# Side-chain replacements in a minibinder against ribonuclease VapC

The target was ribonuclease VapC from Actinomycetes.

Target sequence: MTTPLTAFDADVLIYAATAGHPLGERVSALFSDTAPAKAPGSDTGAAAGPVGVGSVLLLPEVLTKPLRADADSAETAALISLLSRLELLPLTEPTARLALALGSRYGLRPADAAHLATAVAAGADRFLTNNRKDFPQQAITEISVVHPDQLP

Starting minibinder: MSAEEKEVSLFRSLLEAFEFMRENGLMDDDEERDFREALRRFRIRRLSKFLSEEELREYEDRIDQ

Backbone model:
């Protein structure tokens, strides 16, 4: 049995870095160290592997405003820490073509299309987002869309 | 990898994304200004305590291109 591979949208990372945000607490739980610290080798390992995946485009989308506002803030530090726990995948030409197809099919802005395409191309088990309007759970068939309030 | 190494690595990825987007015309003037400012603040406020002045100057030069 393996842990589900989660791909992340930008909004849920912002929630996770926002103190007291109820949905953010659910997202943050995915980043807690559940692997035993003592586990030898790679059968478990706190922070040994990434928590999940995302597009490299998450970096400017998530970090530009907080870095400009206050690079030393707790929010900025939390966002950097969360992003450092993800495998951030480049937008390769095949993934960009998939983004075009998905964006056209679902009416997505380029950044949203890139996030969804990255999730699908990586073979993620789920795409975690709270943007219900742009990623309607009932309509998107290429990947399971999950919302933070649906996390255990 | 240490928290410091991860933060420097993340900064490099962010800088590379900026360079790619600038070189390919993927930002308007406001977006480029905002992104460049974010990189400057990341460098000055967060990386200055981990890196030598020589390393920081190299990054400054890339940011300012």
């Amino acid at each position: 049995m393996t842990t589900p591979l989660t791909a992340f949208d930008a909004d849920v990372l912002i929630y996770a870095a926002t103190a007291g945000h109820p949905l953010g607490e659910r997202v943050s739980a995915l980043f807690s160290d559940t692997a035993p610290a003592k586990a030898p080798g790679s059968d478990t390992g706190a922070a040994a592997g990434p928590v999940g995946v995302g597009s490299v485009l998450l970096l400017p989308e998530v970090l530009t405003k907080p870095l400009r506002a206050d690079a030393d803030s707790a929010e900025t530090a939390a966002l950097i820490s969360l992003l450092s726990r993800l495998e951030l995948l480049p937008l390769t030409e095949p993934t960009a073509r998939l983004a075009l197809a998905l964006g056209s099919r679902y009416g997505l802005r380029p950044a949203d299309a890139a996030h969804l395409a990255t999730a699908v191309a990586a073979g993620a088990d789920r795409f975690l987002t709270n943007n219900r309007k742009d990623f309607p759970q009932q309509a998107i068939t290429e990947i399971s869309v999950v919302h933070p309030d649906q996390l255990p | 990898m240490s928290a410091e190494e991860k933060e420097v690595s993340l900064f490099r990825s962010l800088l590379e994304a900026f360079e790619f987007m600038r070189e390919n015309g993927l930002m308007d003037d406001d977006e480029e200004r905002d992104f460049r400012e974010a990189l400057r603040r990341f460098r000055i406020r967060r990386l200055s305590k981990f890196l030598s002045e020589e390393e920081l100057r190299e990054y400054e030069d890339r940011i300012d291109q």

Every structure and every effect on binding described here came from computation, and none was measured.

## Trial 1: Arg41→Asn

When Arg41→Asn was introduced, the predicted verdict for binding was a large improvement. In the binder's second helix, arginine had rested against the target's Leu67 and Arg68 and hydrogen-bonded to the Arg68 backbone. Asparagine bonded to the backbone of Leu67 instead. Why might that help? A short, neutral amide could still reach the target's main chain, and it probably spared the binder some repulsion between neighbouring arginines. This design became the current lead.

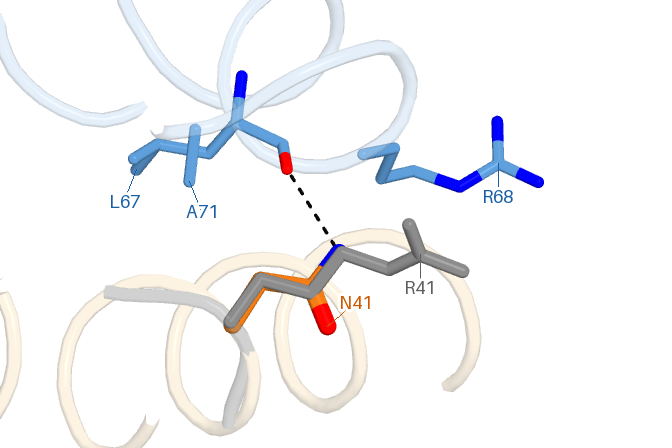
Arg41→Asn, with the old side chain in gray, the new one in orange, and the target's Leu67, Arg68 and Ala71 in blue. These views use one predicted model apiece and draw its polar contacts as dashes; some don't hold up in repeat predictions, and the text doesn't count them.

## Trial 2: Phe42→Ile

The binder bearing Phe42→Ile was predicted to stick to the target far worse than the current lead. Phe42, also in the second helix, had lain against the target's Leu67 and Ile80, and with isoleucine no reliable complex emerged. Both side chains are hydrophobic, so the ring's reach and broad face probably mattered. Phenylalanine stayed.

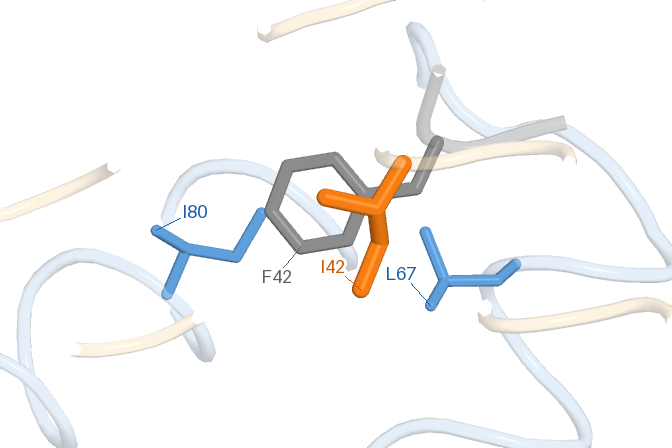
Phe42→Ile beside the target's Leu67 and Ile80.

## Trial 3: Ala38→Ser

The computed affinity conferred by Ala38→Ser trailed that of the current lead by a wide margin. This second-helix alanine had nestled against the target's Thr64 and Leu67. Serine kept those contacts and added a hydrogen bond to the Thr64 backbone, while the binder's Asn41 gained one to the backbone of target Arg68. So the contacts did not explain the loss. Perhaps burying a hydroxyl cost more than the new bonds repaid. Alanine was retained.

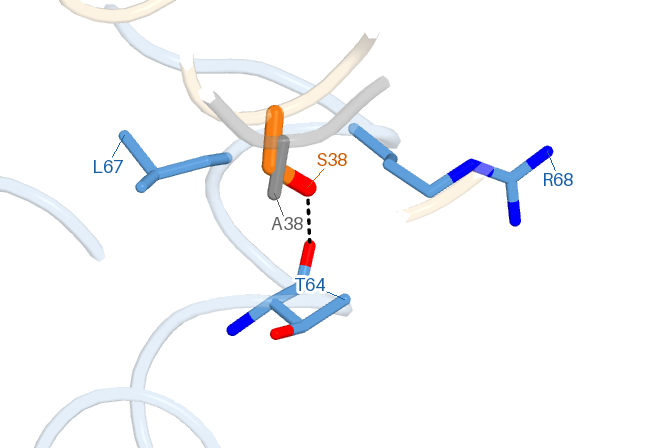
Ala38→Ser with the target's Thr64, Leu67 and Arg68.

## Trial 4: Leu14→Trp, Asp34→Tyr and Arg46→Trp

Leu14→Trp, Asp34→Tyr and Arg46→Trp, when placed in the current lead, shifted predicted binding sharply for the worse. Leu14, in the binder's first helix, had touched the target's Leu59 and Pro60. In the second helix, Asp34 had formed a salt bridge with target Arg68, while Arg46 had bonded to the backbone of target Ala71 and leaned on Ala77 and Ile80. The variant could not be placed with confidence and was dropped. Aromatic bulk or lost polar bonds could have been responsible, but no replacement could be blamed individually.

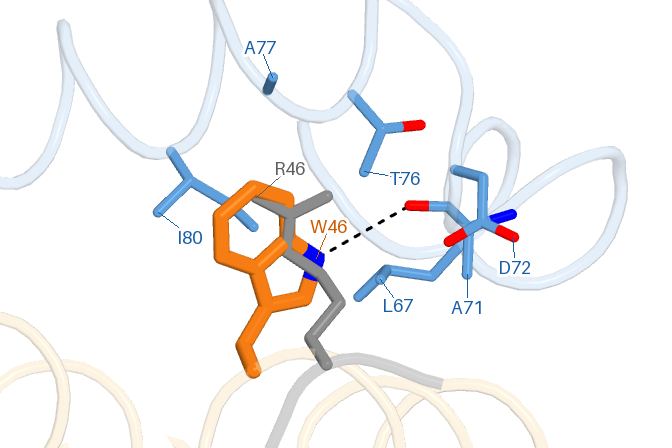
Arg46→Trp among target residues including Ala71, Ala77 and Ile80.

## Trial 5: Phe42→Thr

What Phe42→Thr produced was much weaker predicted binding. Threonine is small and partly polar, a poor substitute for a ring spanning the target's Leu67 and Ile80, and no dependable bound arrangement was found. Together with the isoleucine result, this suggested that shorter, beta-branched side chains could not fill the space. The current lead stood.

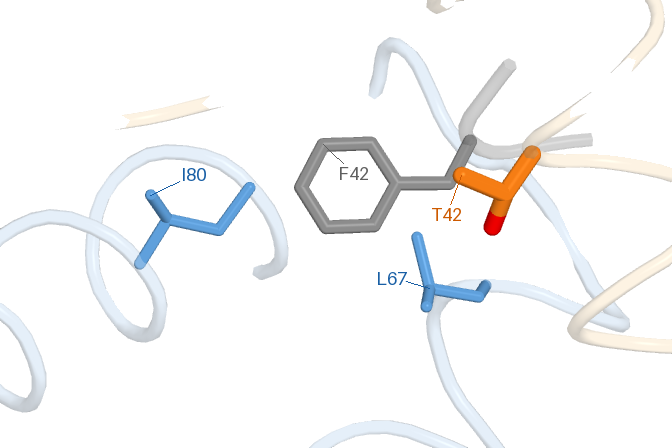
Phe42→Thr facing the target's Leu67 and Ile80.

## Trial 6: Glu37→Gln, Asn41→Asp and Arg46→His

When Glu37→Gln, Asn41→Asp and Arg46→His were introduced, the computed verdict was severely impaired binding. In the current lead's second helix, Glu37 had made a salt bridge with target Arg68, and Asn41 and Arg46 had bonded to the target's backbone at Leu67 and Ala71, respectively. Glutamine lacks glutamate's charge, aspartate lacks asparagine's hydrogen-bond donor, and histidine lacks arginine's reach. Any of these might have mattered, but the variant's position on the target was too uncertain to tell. None was kept.

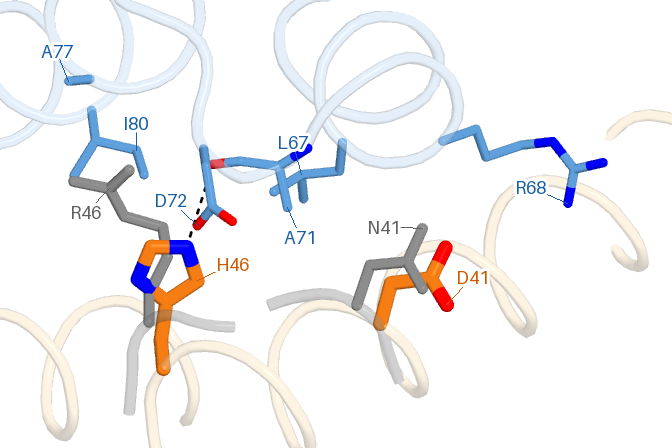
Arg46→His and Asn41→Asp near target residues including Leu67, Arg68, Ala71 and Ile80.

## Trial 7: Arg45→Lys

The binder bearing Arg45→Lys was expected to hold the target about as well as the current lead. From the second helix, Arg45 had reached a target loop, touching Ala71 and forming a salt bridge with Asp72. Lysine kept only the Ala71 contact, while the binder's Asn41 picked up a bond to the backbone of target Arg68. That salt bridge therefore seemed dispensable, at least with a long, positive side chain still present. With nothing gained, arginine stayed.

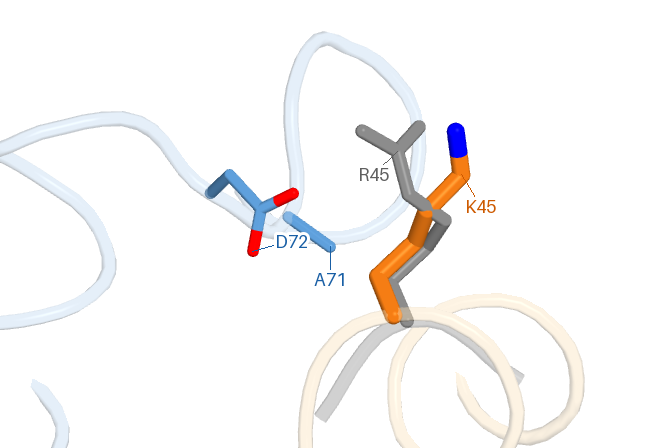
Arg45→Lys next to the target's Ala71 and Asp72.

## Trial 8: Glu7→Gly, Leu14→Glu and Phe35→Leu

The modelled affinity conferred by Glu7→Gly, Leu14→Glu and Phe35→Leu fell far short of the current lead's. In the binder's first helix, Glu7 had met target Ile80, and Leu14 had covered target Leu59 and Pro60. Phe35 had reached the same proline from the second helix. No trustworthy complex resulted, and the set was discarded. Placing a charge against a nonpolar patch was one plausible cause, although glycine can also loosen a helix and leucine offers less surface than phenylalanine.

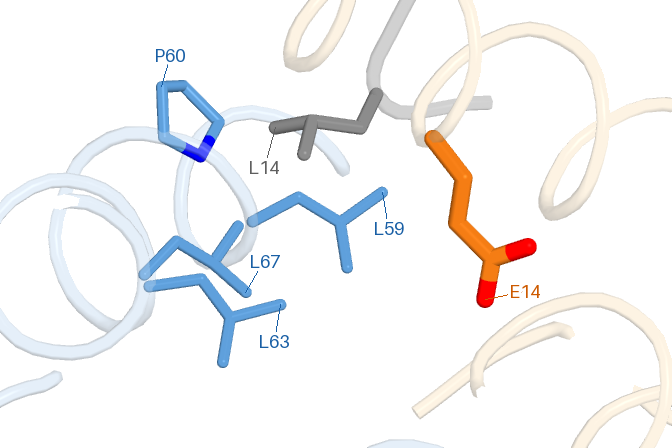
Leu14→Glu with the target's Leu59, Pro60, Leu63 and Leu67.

## Trial 9: Leu10→Trp

Leu10→Trp, when placed in the current lead, caused a large unfavorable shift in predicted binding. This first-helix leucine had fitted among the target's Leu59, Leu83 and Ser84. With tryptophan, the binder found no convincing seat on the target. The likeliest reading was that the indole was too big and held the helices apart, however hydrophobic it was. The replacement was not adopted.

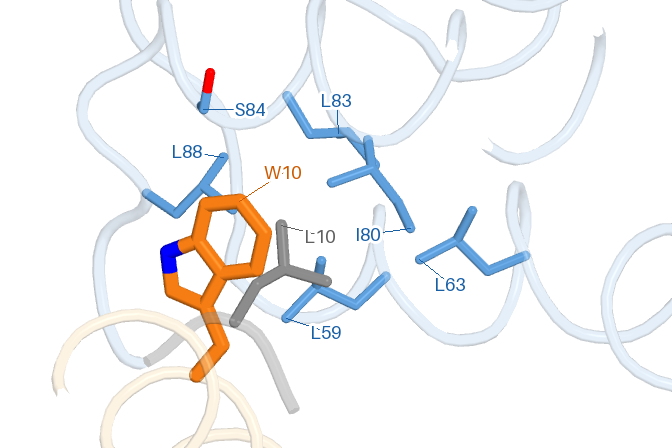
Leu10→Trp amid target residues including Leu59, Ile80, Leu83 and Ser84.

## Trial 10: Glu37→Asn

What Glu37→Asn produced was far weaker computed binding. Glutamate had lain along the target's Arg68 and paired with its charge. Asparagine, shorter and neutral, only grazed that arginine. The binder's Asn41 gained a hydrogen bond to the Arg68 backbone, which apparently could not compensate. Either lost charge or lost reach might have explained the result, and glutamate remained.

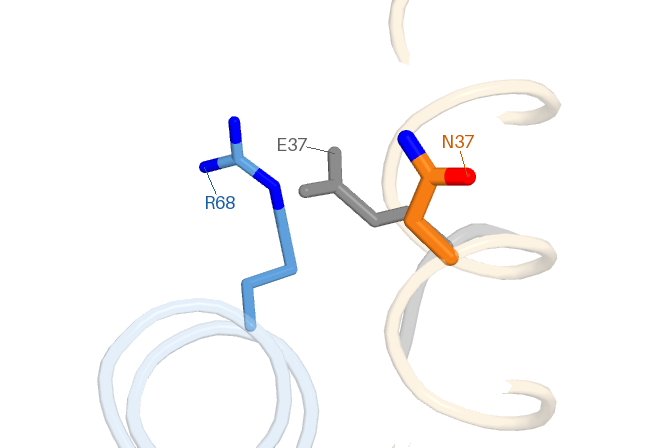
Glu37→Asn beside the target's Arg68.

## Trial 11: Leu14→Ile, Ala38→Val and Arg45→Val

With Leu14→Ile, Ala38→Val and Arg45→Val introduced, the predicted verdict for binding was a major impairment. The binder's Leu14 had contacted target Leu59 and Pro60, its Ala38 target Thr64 and Leu67, and its Arg45 target Ala71 and Asp72. The new contacts could not be reliably modelled. All the incoming side chains were beta-branched, which tends to suit helices less well, and valine may have crowded the space that alanine had occupied. Those effects could not be separated, and the current lead was unchanged.

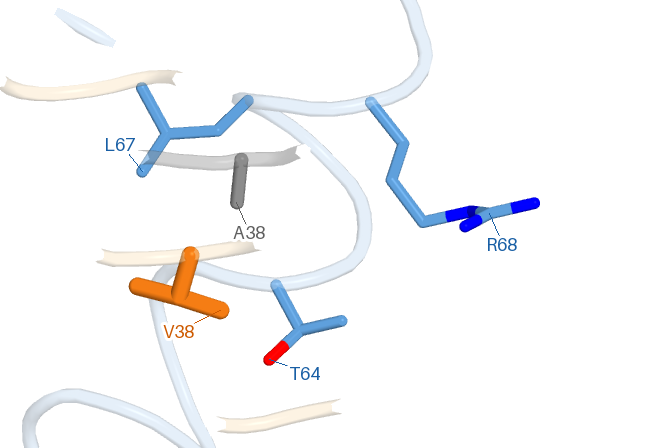
Ala38→Val facing the target's Thr64, Leu67 and Arg68.

## Trial 12: Glu37→Leu

The binder bearing Glu37→Leu was predicted to grip the target much less well than the current lead. Here was a useful comparison with asparagine. Leucine still lay against the target's Arg68, and the binder's Asn41 again bonded to that residue's backbone, but the salt bridge was gone. Since preserving contact did not rescue the design, the negative charge was probably what counted at position 37. Glutamate was kept.

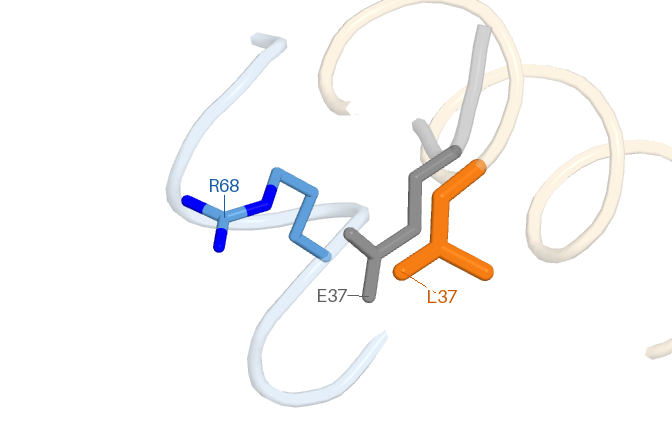
Glu37→Leu alongside the target's Arg68.

## Trial 13: Asp34→Tyr, Glu37→Trp and Asn41→Tyr

The predicted affinity conferred by Asp34→Tyr, Glu37→Trp and Asn41→Tyr lagged far behind that of the current lead. Along one face of the binder's second helix, Asp34 and Glu37 had paired with target Arg68, and Asn41 had bonded to the backbone of target Leu67. The variant gave no credible complex and was set aside. Aromatic rings can stack against arginine, but this combination removed the complementary charges and probably crowded the site.

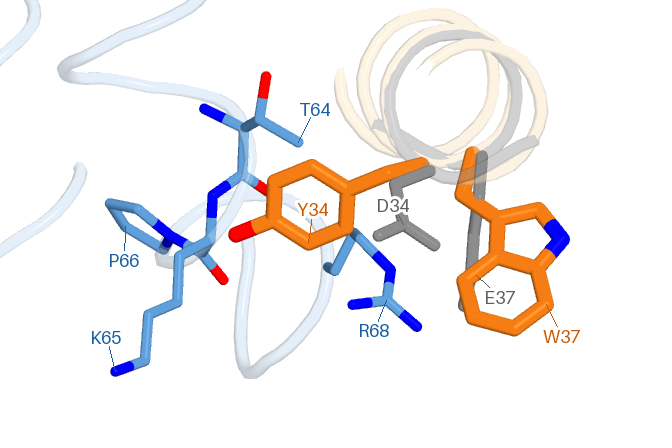
Asp34→Tyr and Glu37→Trp, with the variant laid onto the earlier design's pose, near the target's Thr64, Lys65, Pro66 and Arg68.

## Trial 14: Ala17→Val

Ala17→Val, when placed in the current lead, shifted predicted binding favorably. This first-helix alanine had made no consistent contact with the target. Valine reached the target's Val56 and Pro60, beside the patch already covered by the binder's Leu14 and Phe35. Its extra methyl groups probably filled unused space and extended the hydrophobic interface. This design, which also carried Asn41, became the current lead.

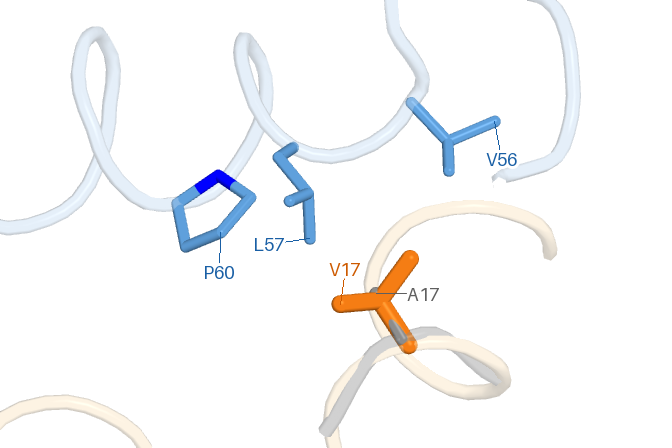
Ala17→Val with the target's Val56, Leu57 and Pro60.

## Trial 15: Leu10→Val, Ser13→Gln and Glu55→Gln

What Leu10→Val, Ser13→Gln and Glu55→Gln produced together was tighter predicted binding. In the current lead, Leu10 had touched the target's Leu59, Ile80, Leu83 and Ser84, and valine kept all but Leu59. A turn further along the binder, Ser13 had merely brushed target Leu59, while glutamine lightly touched Leu88 as well. Position 55, in the binder's third helix, made no lasting target contact before or after.

Elsewhere, the binder's Lys49 gained a salt bridge with target Asp72. A small adjustment in how the binder sat might have allowed this, but no single replacement could take the credit. All three went into the current lead.

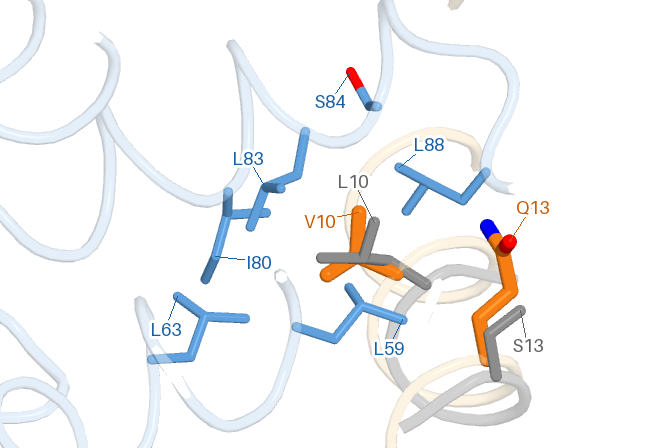
Leu10→Val and Ser13→Gln among target residues including Leu59, Ile80, Leu83, Ser84 and Leu88.

## Trial 16: Glu7→Asn

When Glu7→Asn was introduced, the computed verdict for binding was essentially no change. The first-helix glutamate had rested on the target's Ile80, which asparagine scarcely reached. The binder's Lys6 now touched and hydrogen-bonded to target Ser81, while its Lys49 lost the salt bridge with target Asp72. These changes may have cancelled out, or each may have mattered little. Glutamate stayed.

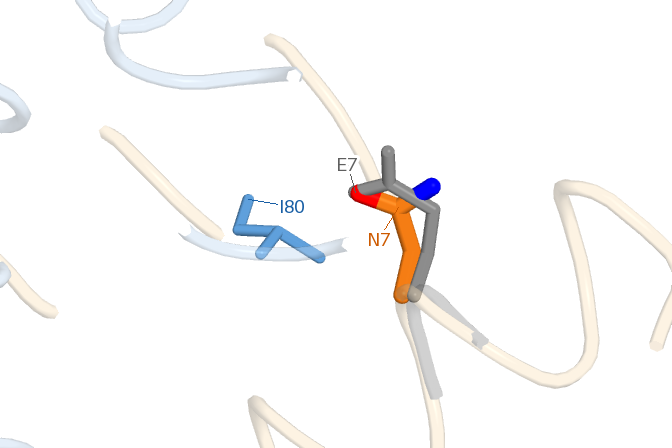
Glu7→Asn near the target's Ile80.

## The final design and what the target wanted

The best design overall came from trial 15 and carried Leu10→Val, Ser13→Gln, Ala17→Val, Arg41→Asn and Glu55→Gln. It was predicted to bind far better than the starting minibinder, with a confidently modelled interface.

Final sequence: MSAEEKEVSVFRQLLEVFEFMRENGLMDDDEERDFREALRNFRIRRLSKFLSEEQLREYEDRIDQ

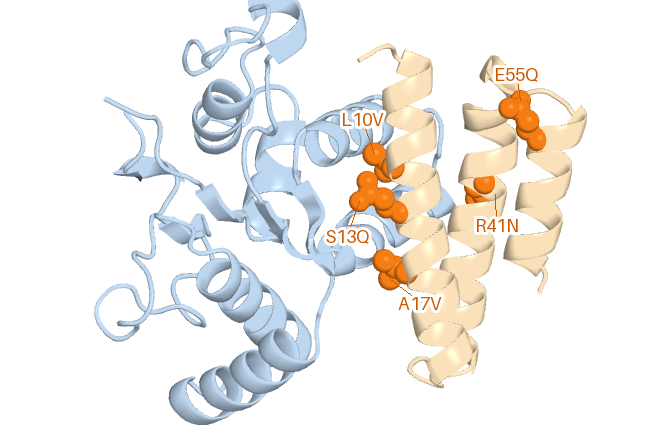
The whole final complex, with the target in pale blue, the binder in pale orange, and side chains that differ from the start as orange spheres.

So what did the predictions favor? On the binder's first helix, they favored moderately sized hydrophobic side chains: Val10 against the target's Ile80, Leu83 and Ser84, and Leu14 and Val17 over its Val56, Leu59 and Pro60. On the second helix, they favored a small alanine at 38 and a broad phenylalanine at 42, both against target Leu67. The binder's Phe35 also covered target Pro60, although neither it nor Leu14 was replaced alone.

Around the target's Arg68, the predictions favored a negative charge at binder position 37, probably supported by Asp34, and a neutral asparagine in place of arginine at 41. The binder's Arg45, Arg46 and Lys49 met the target loop at Ala71 and Asp72, where the individual salt bridges seemed less critical.

The things to avoid in the binder were tryptophan at 10, neutral residues at 37, serine at 38, and smaller, beta-branched side chains at 42. Less certainly, because the replacements came in groups, the predictions also argued against a negative charge at 14 and a cluster of aromatic rings around the target's Arg68.